User: I have a 93-residue minibinder designed against the purine-binding chemotaxis protein CheW from Spartinivicinus.

Target: MQEQQAANTEEAQWLTFALEGEIYAVEVLRTLEILNFMELAPVPGAPDYVLGMISLRGEVININSLRLLLDLPGSDISKQSRIILLDISGQIQGILVDSVSEIISIKNAEIDSSNEHGTNCPFVIGTAHYEDDIIILISVEKLLAVDIS

Starting binder: NSSSSELRERRRRKIVKYHRQLAELFRENGVSVEGLDRVMRRFIDSGGEPPRELYEELLEELEEAREYFGDEYVPIRNVIKPIIIGVMVVLVN

Predicted structure:
């Protein structure tokens, strides 16, 4: 298997989105769908970061606040708010974001994985420069790990 | 009105680009593009907020194409998925 060699020399594609004026990204290969914001049904007893749930093609999907998971200020939902559906370890989970921007390619060697973000949020795996912006990279696999809740 | 027309034309051009990329990938792998062309033309004609039904039809076309890709499905899916997510980004924005 040459998967490890390919990961060190290849690009990955990232879906960029905004939270509180900062640019974040998740792996496109872990992304399932992008939805406009829609009304959420309540989930009694769920952690505070679970905003609610939706039903989509027979699946019940929790929609999580990525702002709360990142300890960011709350936000008003706007017409630009989006739900990103993710494949987290074989389960479909949603995250609410302020807006979705584009897909970009980032070479693995361009990821700065220094400690600036890893100590506070284990699912933040590094940053990359894209044009004049810094992109904060989130590992979908590490998102919603049990240690956060 | 003129800014709305410019946004719609920019979205249309991006969707046409993604359609061309998907069609080329299908042809390179011996898959008929007829179903894909039909669905993608409806996306193009929808102007920016397609009915949910159209998106579901695109997903069905990709799943049907899975049967024809056979053992090559996983590598081909990894090439297709960024294009599909890119289409979704255009259509929701």
């Amino acid at each position: 298997m040459q998967e490890q060699q390919a990961a060190n020399t290849e690009e990955a594609q990232w879906l960029t989105f905004a939270l509180e004026g900062e640019i974040y990204a998740v792996e496109v290969l872990r992304t399932l769908e992008i939805l406009n914001f829609m009304e959420l049904a309540p989930v009694p007893g769920a952690p505070d970061y679970v905003l609610g749930m939706i039903s989509l093609r027979g699946e019940v999907i929790n929609i999580n606040s990525l702002r709360l998971l990142l300890d960011l200020p709350g936000s008003d939902i706007s017409k630009q708010s989006r739900i990103i559906l993710l494949d987290i370890s074989g389960q479909i989970q949603g995250i609410l974001v302020d807006s979705v921007s584009e897909i970009i390619s980032i070479k693995n060697a361009e990821i700065d994985s220094s400690n600036e973000h890893g100590t506070n949020c284990p699912f933040v795996i590094g940053t990359a420069h894209y044009e004049d912006d810094i992109i904060i990279l989130i590992s979908v696999e590490k998102l919603l790990a049990v240690d956060i809740s | 009105n003129s800014s709305s027309s410019e946004l719609r034309e920019r979205r249309r051009r991006k969707i046409v680009k993604y359609h061309r990329q998907l069609a080329e990938l299908f042809r390179e792998n011996g898959v008929s593009v007829e179903g894909l062309d039909r669905v993608m033309r409806r996306f193009i004609d929808s102007g920016g907020e397609p009915p949910r039904e159209l998106y579901e039809e695109l997903l069905e076309e990709l799943e049907e194409a899975r049967e024809y890709f056979g053992d090559e499905y996983v590598p081909i899916r990894n090439v297709i998925k960024p294009i599909i997510i890119g289409v979704m980004v255009v259509l929701v924005n």

How does it sit?

Model: All structures and binding changes here are computational predictions, not experimental observations. The binder docks through helix 4. Its Asn78, Lys81 and Pro82 lie against the short target helix holding Val28 and Leu29, while its Ile85, Met88, Val89 and Val92 cover strands bearing target Ile34, Val100 and Ile103. The terminal Asn93 hydrogen-bonds to the target backbone at Val100.

User: What does p.Glu28Lys + p.Pro75Glu + p.Val79Glu do?

Model: These positions, in binder helices 1 and 4, have no stable contact with the target. The variant outperforms the start in silico and becomes the parent sequence. The new side chains also stay clear, while Met88 gains target Leu32 and Lys81 loses its hydrogen bond to target Leu29. The contacts leave the improvement unexplained.

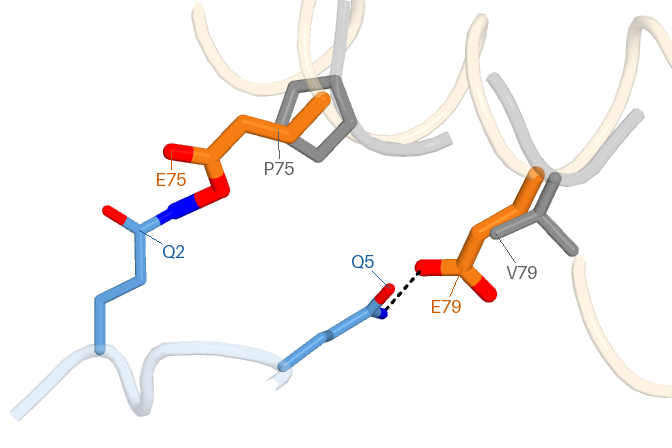
p.Pro75Glu and p.Val79Glu with target Gln2 and Gln5, showing old side chains in gray, new ones in orange and target residues in blue. Dashes in these pictures mark polar contacts in a single prediction; only those that persist from model to model count as bonds in the text.

User: And p.Arg27Lys + p.Leu58Phe?

Model: Arg27 in helix 1 and Leu58 in helix 3 are both off the interface. The predicted effect is positive, so both substitutions join the parent sequence. Neither new residue reaches the target, but helix 3 now does: Tyr55 hydrogen-bonds to the target's Ile34 backbone, Leu59 meets its Glu33, and Glu63 its Arg57. Met88 loses target Leu32 and Ile34. Perhaps altered internal packing brings this second helix into play.

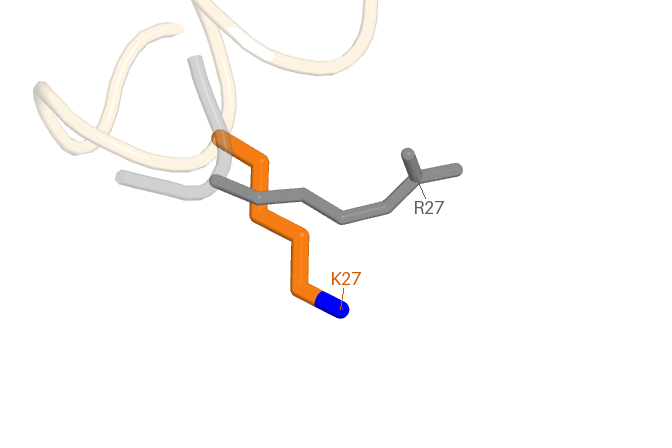
p.Arg27Lys, with no target residue near enough to draw.

User: What about p.Lys81Ala + p.Val92Met + p.Asn93Gln?

Model: Lys81 rests on target Val28 and Leu29 and hydrogen-bonds to the Thr31 backbone. Val92 sits against target Ile34 and Arg82, and Asn93 hydrogen-bonds to target Arg82 and Val100. Predicted binding is greatly reduced. Ala81 only grazes the target helix, Gln93 bonds to target Ser101 instead, and Glu63 loses its salt bridge to target Arg57. Met92 adds target Leu35 and Asn36, apparently too little to offset the lost polar anchors.

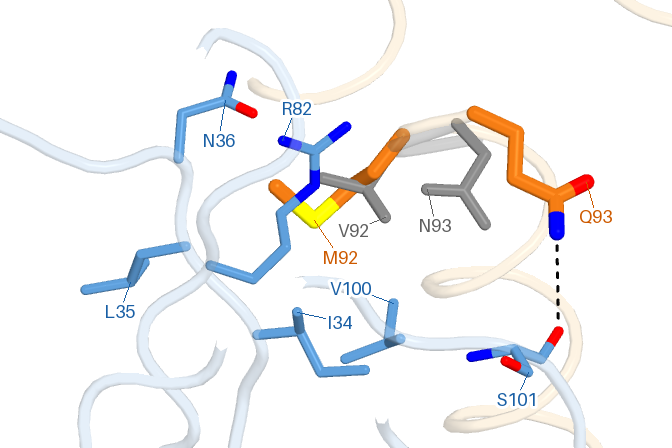
p.Val92Met and p.Asn93Gln with target Ile34, Leu35, Asn36, Arg82, Val100 and Ser101.

User: How does p.Ser3Ala + p.Val89Ile fare?

Model: Ser3 is in a loop off the interface, and Val89 just brushes target Leu15, Ile34, Ser101 and Glu102. Predicted binding is essentially unchanged, and the parent sequence stays. The larger Ile89 settles against target Leu15, Glu102 and Ile103, but Val92 loses target Ile34, which may cancel the gain.

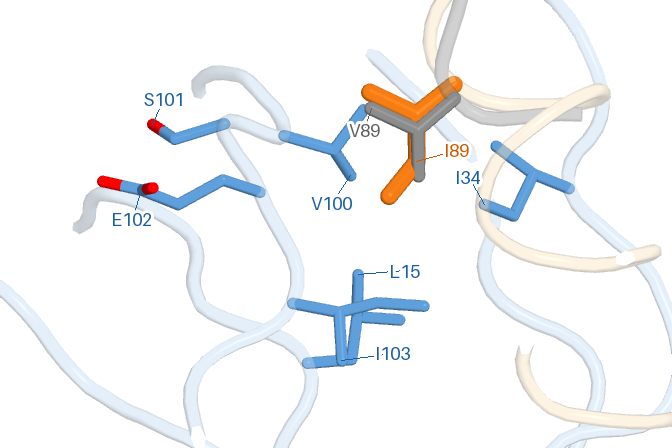
p.Val89Ile with target Leu15, Ile34 and Val100 through Ile103.

User: In helix 3, what about p.Tyr55Phe + p.Leu59Gln + p.Glu63Arg?

Model: These residues engage the target's Ile34 backbone, Glu33 and Arg57, respectively. The variant comes out behind in the prediction. Phe55 and Arg63 detach, Gln59 hardly reaches target Glu33, and Asn93 loses target Arg82. Phenylalanine lacks tyrosine's hydrogen-bonding hydroxyl, and arginine would repel target Arg57, so either could contribute.

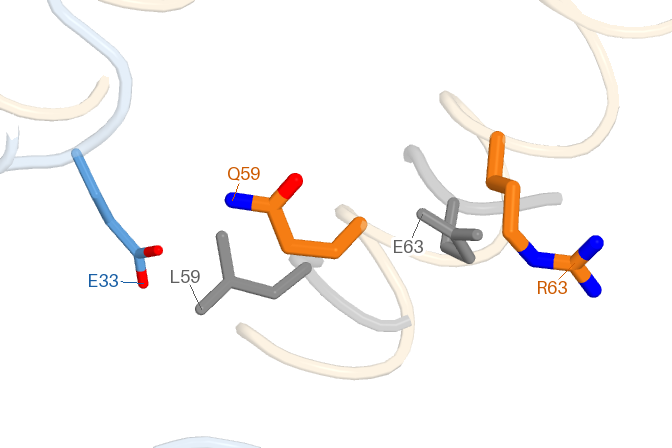
p.Leu59Gln and p.Glu63Arg with target Glu33, the old binder overlaid on the new pose.

User: And p.Tyr55Asn + p.Glu63His + p.Lys81Phe + p.Val92Ala?

Model: Tyr55 and Lys81 bond to the target backbone, Glu63 pairs with target Arg57, and Val92 covers target Ile34 and Arg82. The calculation disfavors this variant. Asn55 and Phe81 lose contact, His63 touches target Arg57 without a salt bridge, and Ala92 keeps only its backbone bond to target Arg82. Asn93 also switches partners. The cost is plausibly shared among these losses.

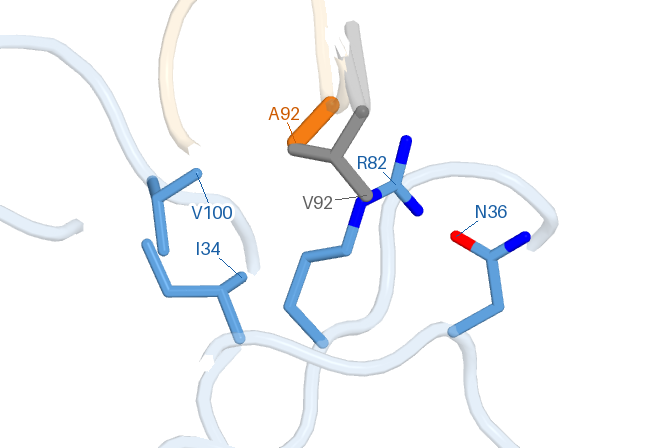
p.Val92Ala with target Ile34, Asn36, Arg82 and Val100.

User: What happens with p.Asn78Ile + p.Ile85Glu + p.Val89Phe + p.Val92Gln?

Model: Along helix 4, Asn78 skims target Leu29, Ile85 nestles among target Val28, Thr31 and Ile103, Val89 lies loosely near target Leu15, and Val92 covers target Ile34. The predicted effect is strongly negative. No reliable docking emerges, so new contacts cannot be read. Burying a charge at 85 is a likely problem, though the bulky Phe89 or polar Gln92 could also matter.

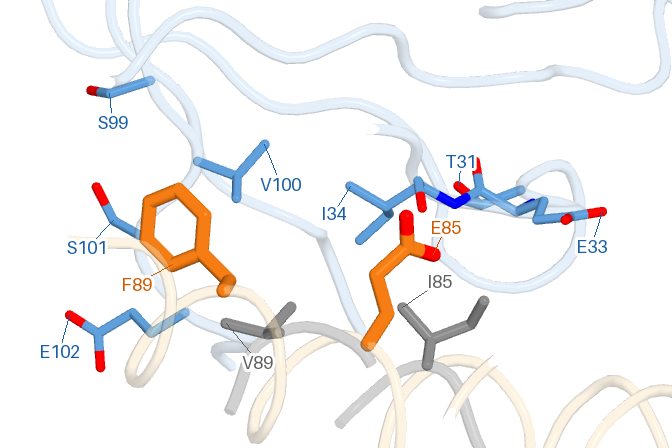
p.Ile85Glu and p.Val89Phe, overlaid on the earlier design's pose, with target Thr31, Glu33, Ile34 and Ser99 through Glu102.

User: What about p.Glu63Val + p.Val89Ile?

Model: Glu63 forms the salt bridge with target Arg57, and Val89 makes only light contact around target Leu15. The calculation puts this variant about level with the parent sequence, which is retained. Val63 still leans on target Arg57, and Ile89 reaches target Leu15, Val100, Glu102 and Ile103, while Leu59 and Val92 lose some packing. The salt bridge seems dispensable, at least alongside Ile89.

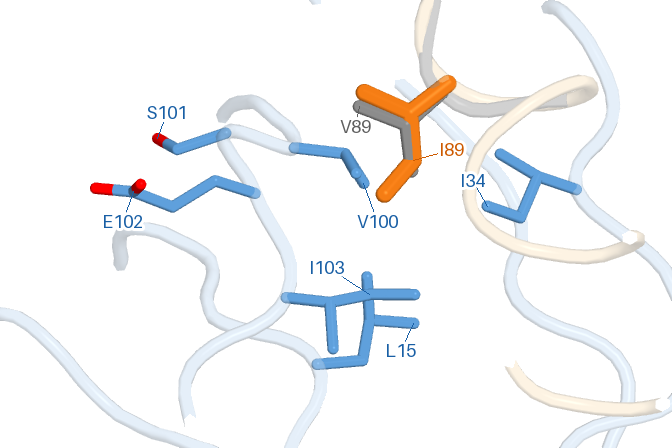
p.Val89Ile beside target Leu15, Ile34 and Val100 through Ile103.

User: And p.Glu63Asp + p.Lys81Ala + p.Gly86Asp?

Model: Glu63 pairs with target Arg57, Lys81 holds the target's Val28, Leu29 and Thr31, and Gly86 grazes its Ile103. This variant underperforms in silico. Asp63 preserves the salt bridge and Arg77 gains target Thr31 and Leu32, but Ala81 scarcely makes contact and Asp86 presses against the nonpolar target Ile103. Losing the lysine or placing a charge there probably outweighs the gains.

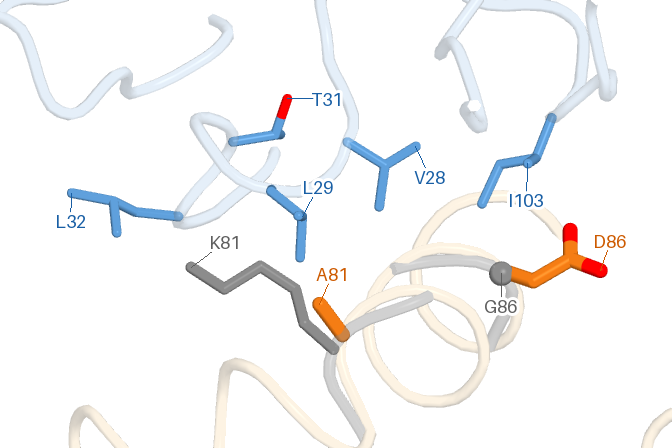
p.Lys81Ala and p.Gly86Asp with target Val28, Leu29, Thr31, Leu32 and Ile103.

User: How about p.Tyr55Asp + p.Lys81Glu + p.Val89Ala + p.Asn93His?

Model: Tyr55, Lys81 and Asn93 bond to the target backbone at Ile34, Thr31 and Val100, and Val89 brushes target Leu15. The variant falls far behind in the prediction, with no dependable placement on the target. Aspartate and glutamate side chains cannot normally donate hydrogen bonds and may be repelled by this acidic target, but no single substitution can be blamed.

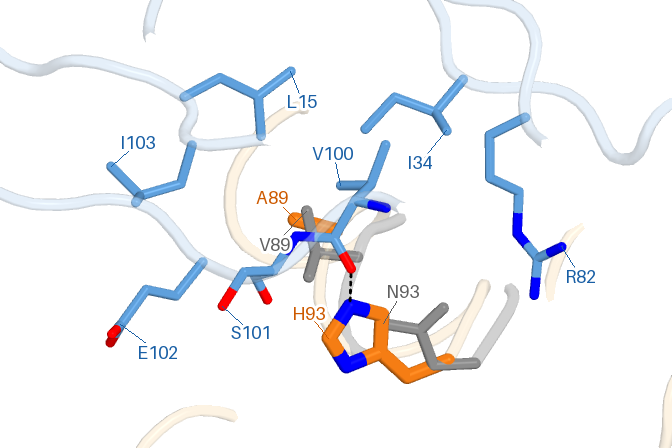
p.Asn93His and p.Val89Ala with target Leu15, Ile34, Arg82 and Val100 through Ile103.

User: What does p.Tyr55Asp + p.Ile85Thr do?

Model: Tyr55 bonds to the target's Ile34 backbone, and Ile85 fits among its Val28, Thr31 and Ile103. The calculation strongly disfavors the pair. Asp55 makes no lasting contact, and Leu59, Glu63 and Asn93 each lose interactions. Thr85 touches target Leu15, Val28 and Ile103, putting a hydroxyl among hydrocarbon side chains. That mismatch and a loosened helix 3 are both plausible causes.

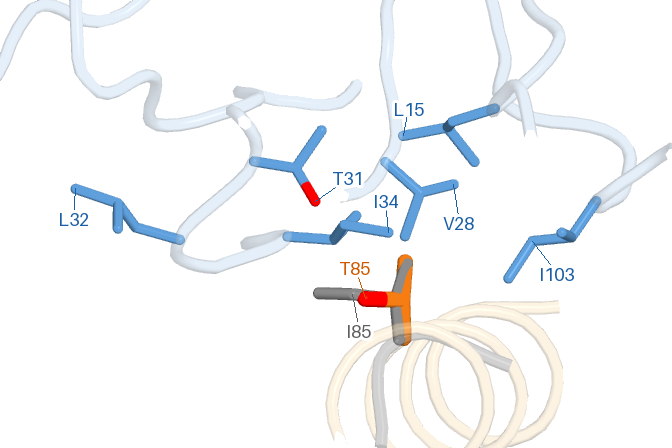
p.Ile85Thr with target Leu15, Val28, Thr31, Leu32, Ile34 and Ile103.

User: And p.Asn78Glu + p.Ile85Ala + p.Met88Phe + p.Asn93Arg?

Model: Asn78 skims target Leu29, Ile85 fills the patch by target Val28, Met88 lies on target Glu33, and Asn93 bonds to target Arg82 and Val100. Predicted binding is sharply reduced, and the complex is too uncertain to show contacts. Ala85 may leave a cavity, and Arg93 would bring like charge toward target Arg82.

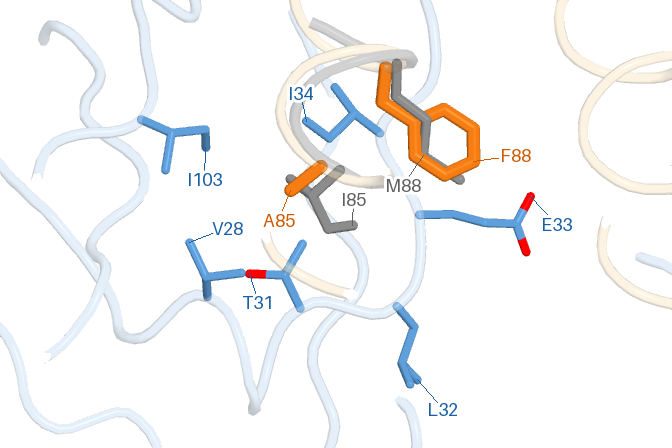
p.Ile85Ala and p.Met88Phe with target Val28, Thr31 through Ile34, and Ile103.

User: What about p.Glu63Ala + p.Asn78Gln + p.Ile85Val + p.Val89Ile?

Model: Glu63 pairs with target Arg57, Ile85 occupies the central nonpolar patch, and Asn78 and Val89 lightly touch target Leu29 and Leu15. The variant comes out ahead in the prediction and becomes the parent sequence. Gln78 now rests on target Leu29, Val85 keeps the isoleucine's partners, and Ile89 engages target Leu15, Glu102 and Ile103. Ala63 still touches target Arg57, whose salt bridge passes to Glu60, while Arg66 pairs with target Glu33 and Met88 regains target Ile34. Ile89 brought no gain in earlier variants, so the combination probably matters.

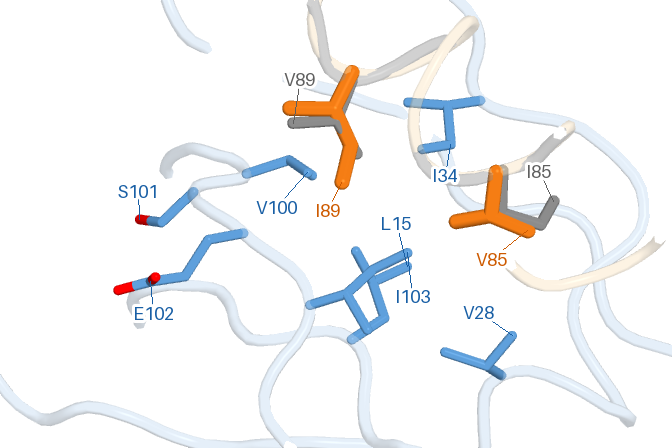
p.Ile85Val and p.Val89Ile with target Leu15, Val28, Ile34 and Val100 through Ile103.

User: How does p.Arg8Lys + p.Tyr73Ser + p.Val74Leu compare?

Model: These sit in helix 1, a loop and helix 4, none in regular contact with the target. The predicted effect is neutral, so they are not kept. The replacements stay off the interface too, and Met88's loss of target Ile34 appears to cost little.

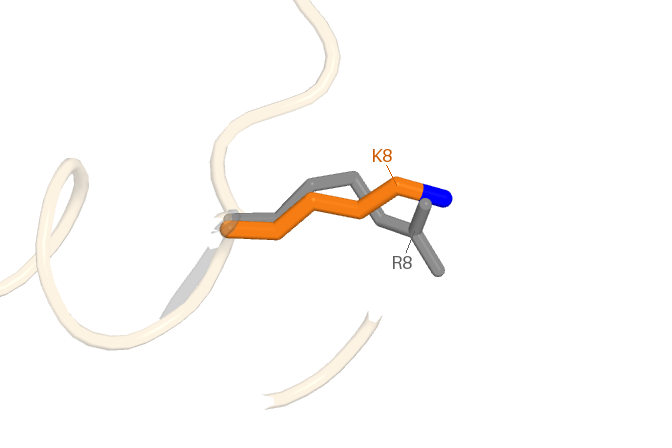
p.Arg8Lys, with no target residue within drawing range.

User: And p.Glu60Arg + p.Arg66His + p.Asn93Thr?

Model: Glu60 pairs with target Arg57. Arg66, though near that same positive charge, pairs with target Glu33 and bonds to the Leu32 backbone. Asn93 bonds to target Arg82 and Val100. The predicted effect is negative. Arg60 and His66 disengage, and Thr93 merely grazes target Arg82. Lost charge pairing and hydrogen bonding are the likely causes.

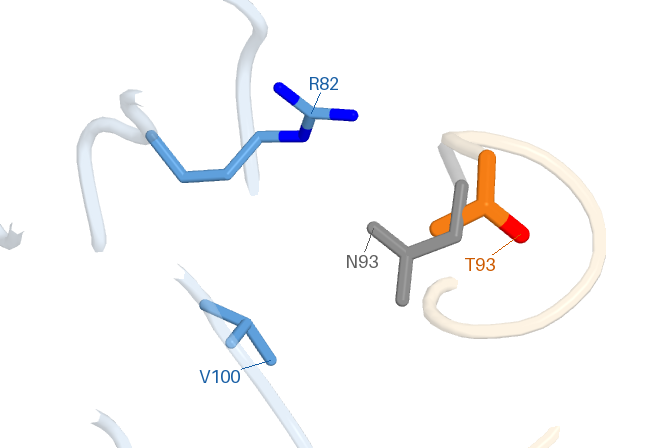
p.Asn93Thr with target Arg82 and Val100.

User: What about p.Asn1Ser + p.Glu24Lys + p.Ile83Val?

Model: These residues, at the N-terminus and in helices 1 and 4, do not engage the target. Predicted binding is about the same, and the parent sequence stands. The new residues make no contacts either, suggesting that these positions tolerate such changes.

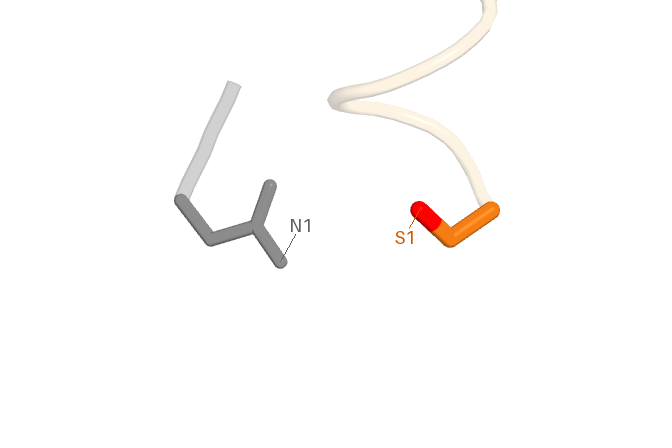
p.Asn1Ser, with the old binder overlaid on the new pose and no target residue close enough to draw.

User: And p.Asn29His + p.Leu59Ala + p.Val85Ile?

Model: Asn29 in helix 1 is off the interface, Leu59 lies on target Glu33, and Val85 meets target Val28, Thr31 and Ile103. The variant underperforms the parent sequence in silico. Ile85 keeps those partners, but Ala59 leaves target Glu33, Tyr55 shifts its packing from target Ile34 to Leu35, and Glu60 loses its salt bridge. Helix 3 may slip without the leucine, though that substitution is not isolated.

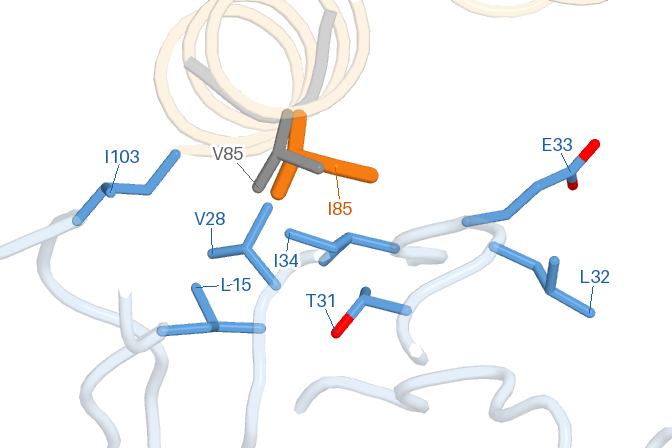
p.Val85Ile with target Leu15, Val28, Thr31 through Ile34, and Ile103.

User: Which design is best overall?

Model: It is the one carrying p.Arg27Lys + p.Glu28Lys + p.Leu58Phe + p.Glu63Ala + p.Pro75Glu + p.Asn78Gln + p.Val79Glu + p.Ile85Val + p.Val89Ile. It far outperforms the start in silico, with a confidently modelled interface.

Final binder: NSSSSELRERRRRKIVKYHRQLAELFKKNGVSVEGLDRVMRRFIDSGGEPPRELYEEFLEELAEAREYFGDEYVEIRQEIKPIIVGVMIVLVN

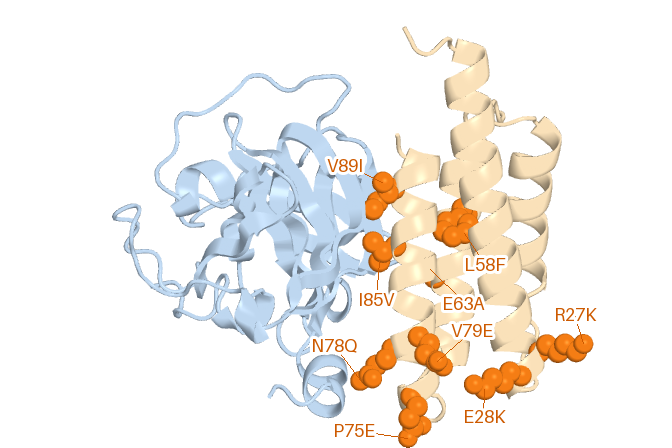
The whole final complex, with the target pale blue, the binder pale orange and side chains differing from the start as orange spheres.

User: What does this target want from a binder?

Model: The predictions favor a nonpolar face on binder helix 4: valine or isoleucine at 85 and 89, with Pro82, Met88 and Val92, covering target Leu15, Val28, Ile34 and Ile103. Polar residues flank it, with Gln78 on target Leu29, Lys81 bonding to the target's Thr31 backbone, and Asn93 holding its Arg82 and Val100.

They also favor a second grip from helix 3: Tyr55 bonding to the target's Ile34 backbone, Leu59 and a positive Arg66 at its Glu33, and a negative Glu60 at its Arg57. Position 63 can be small and uncharged.

The calculation disfavors variants that put a charged, polar or very small residue at 85, place arginine at 60 or 63 near target Arg57, or replace Tyr55, Leu59, Lys81 or Asn93. Because substitutions come in groups, each of these preferences is an inference.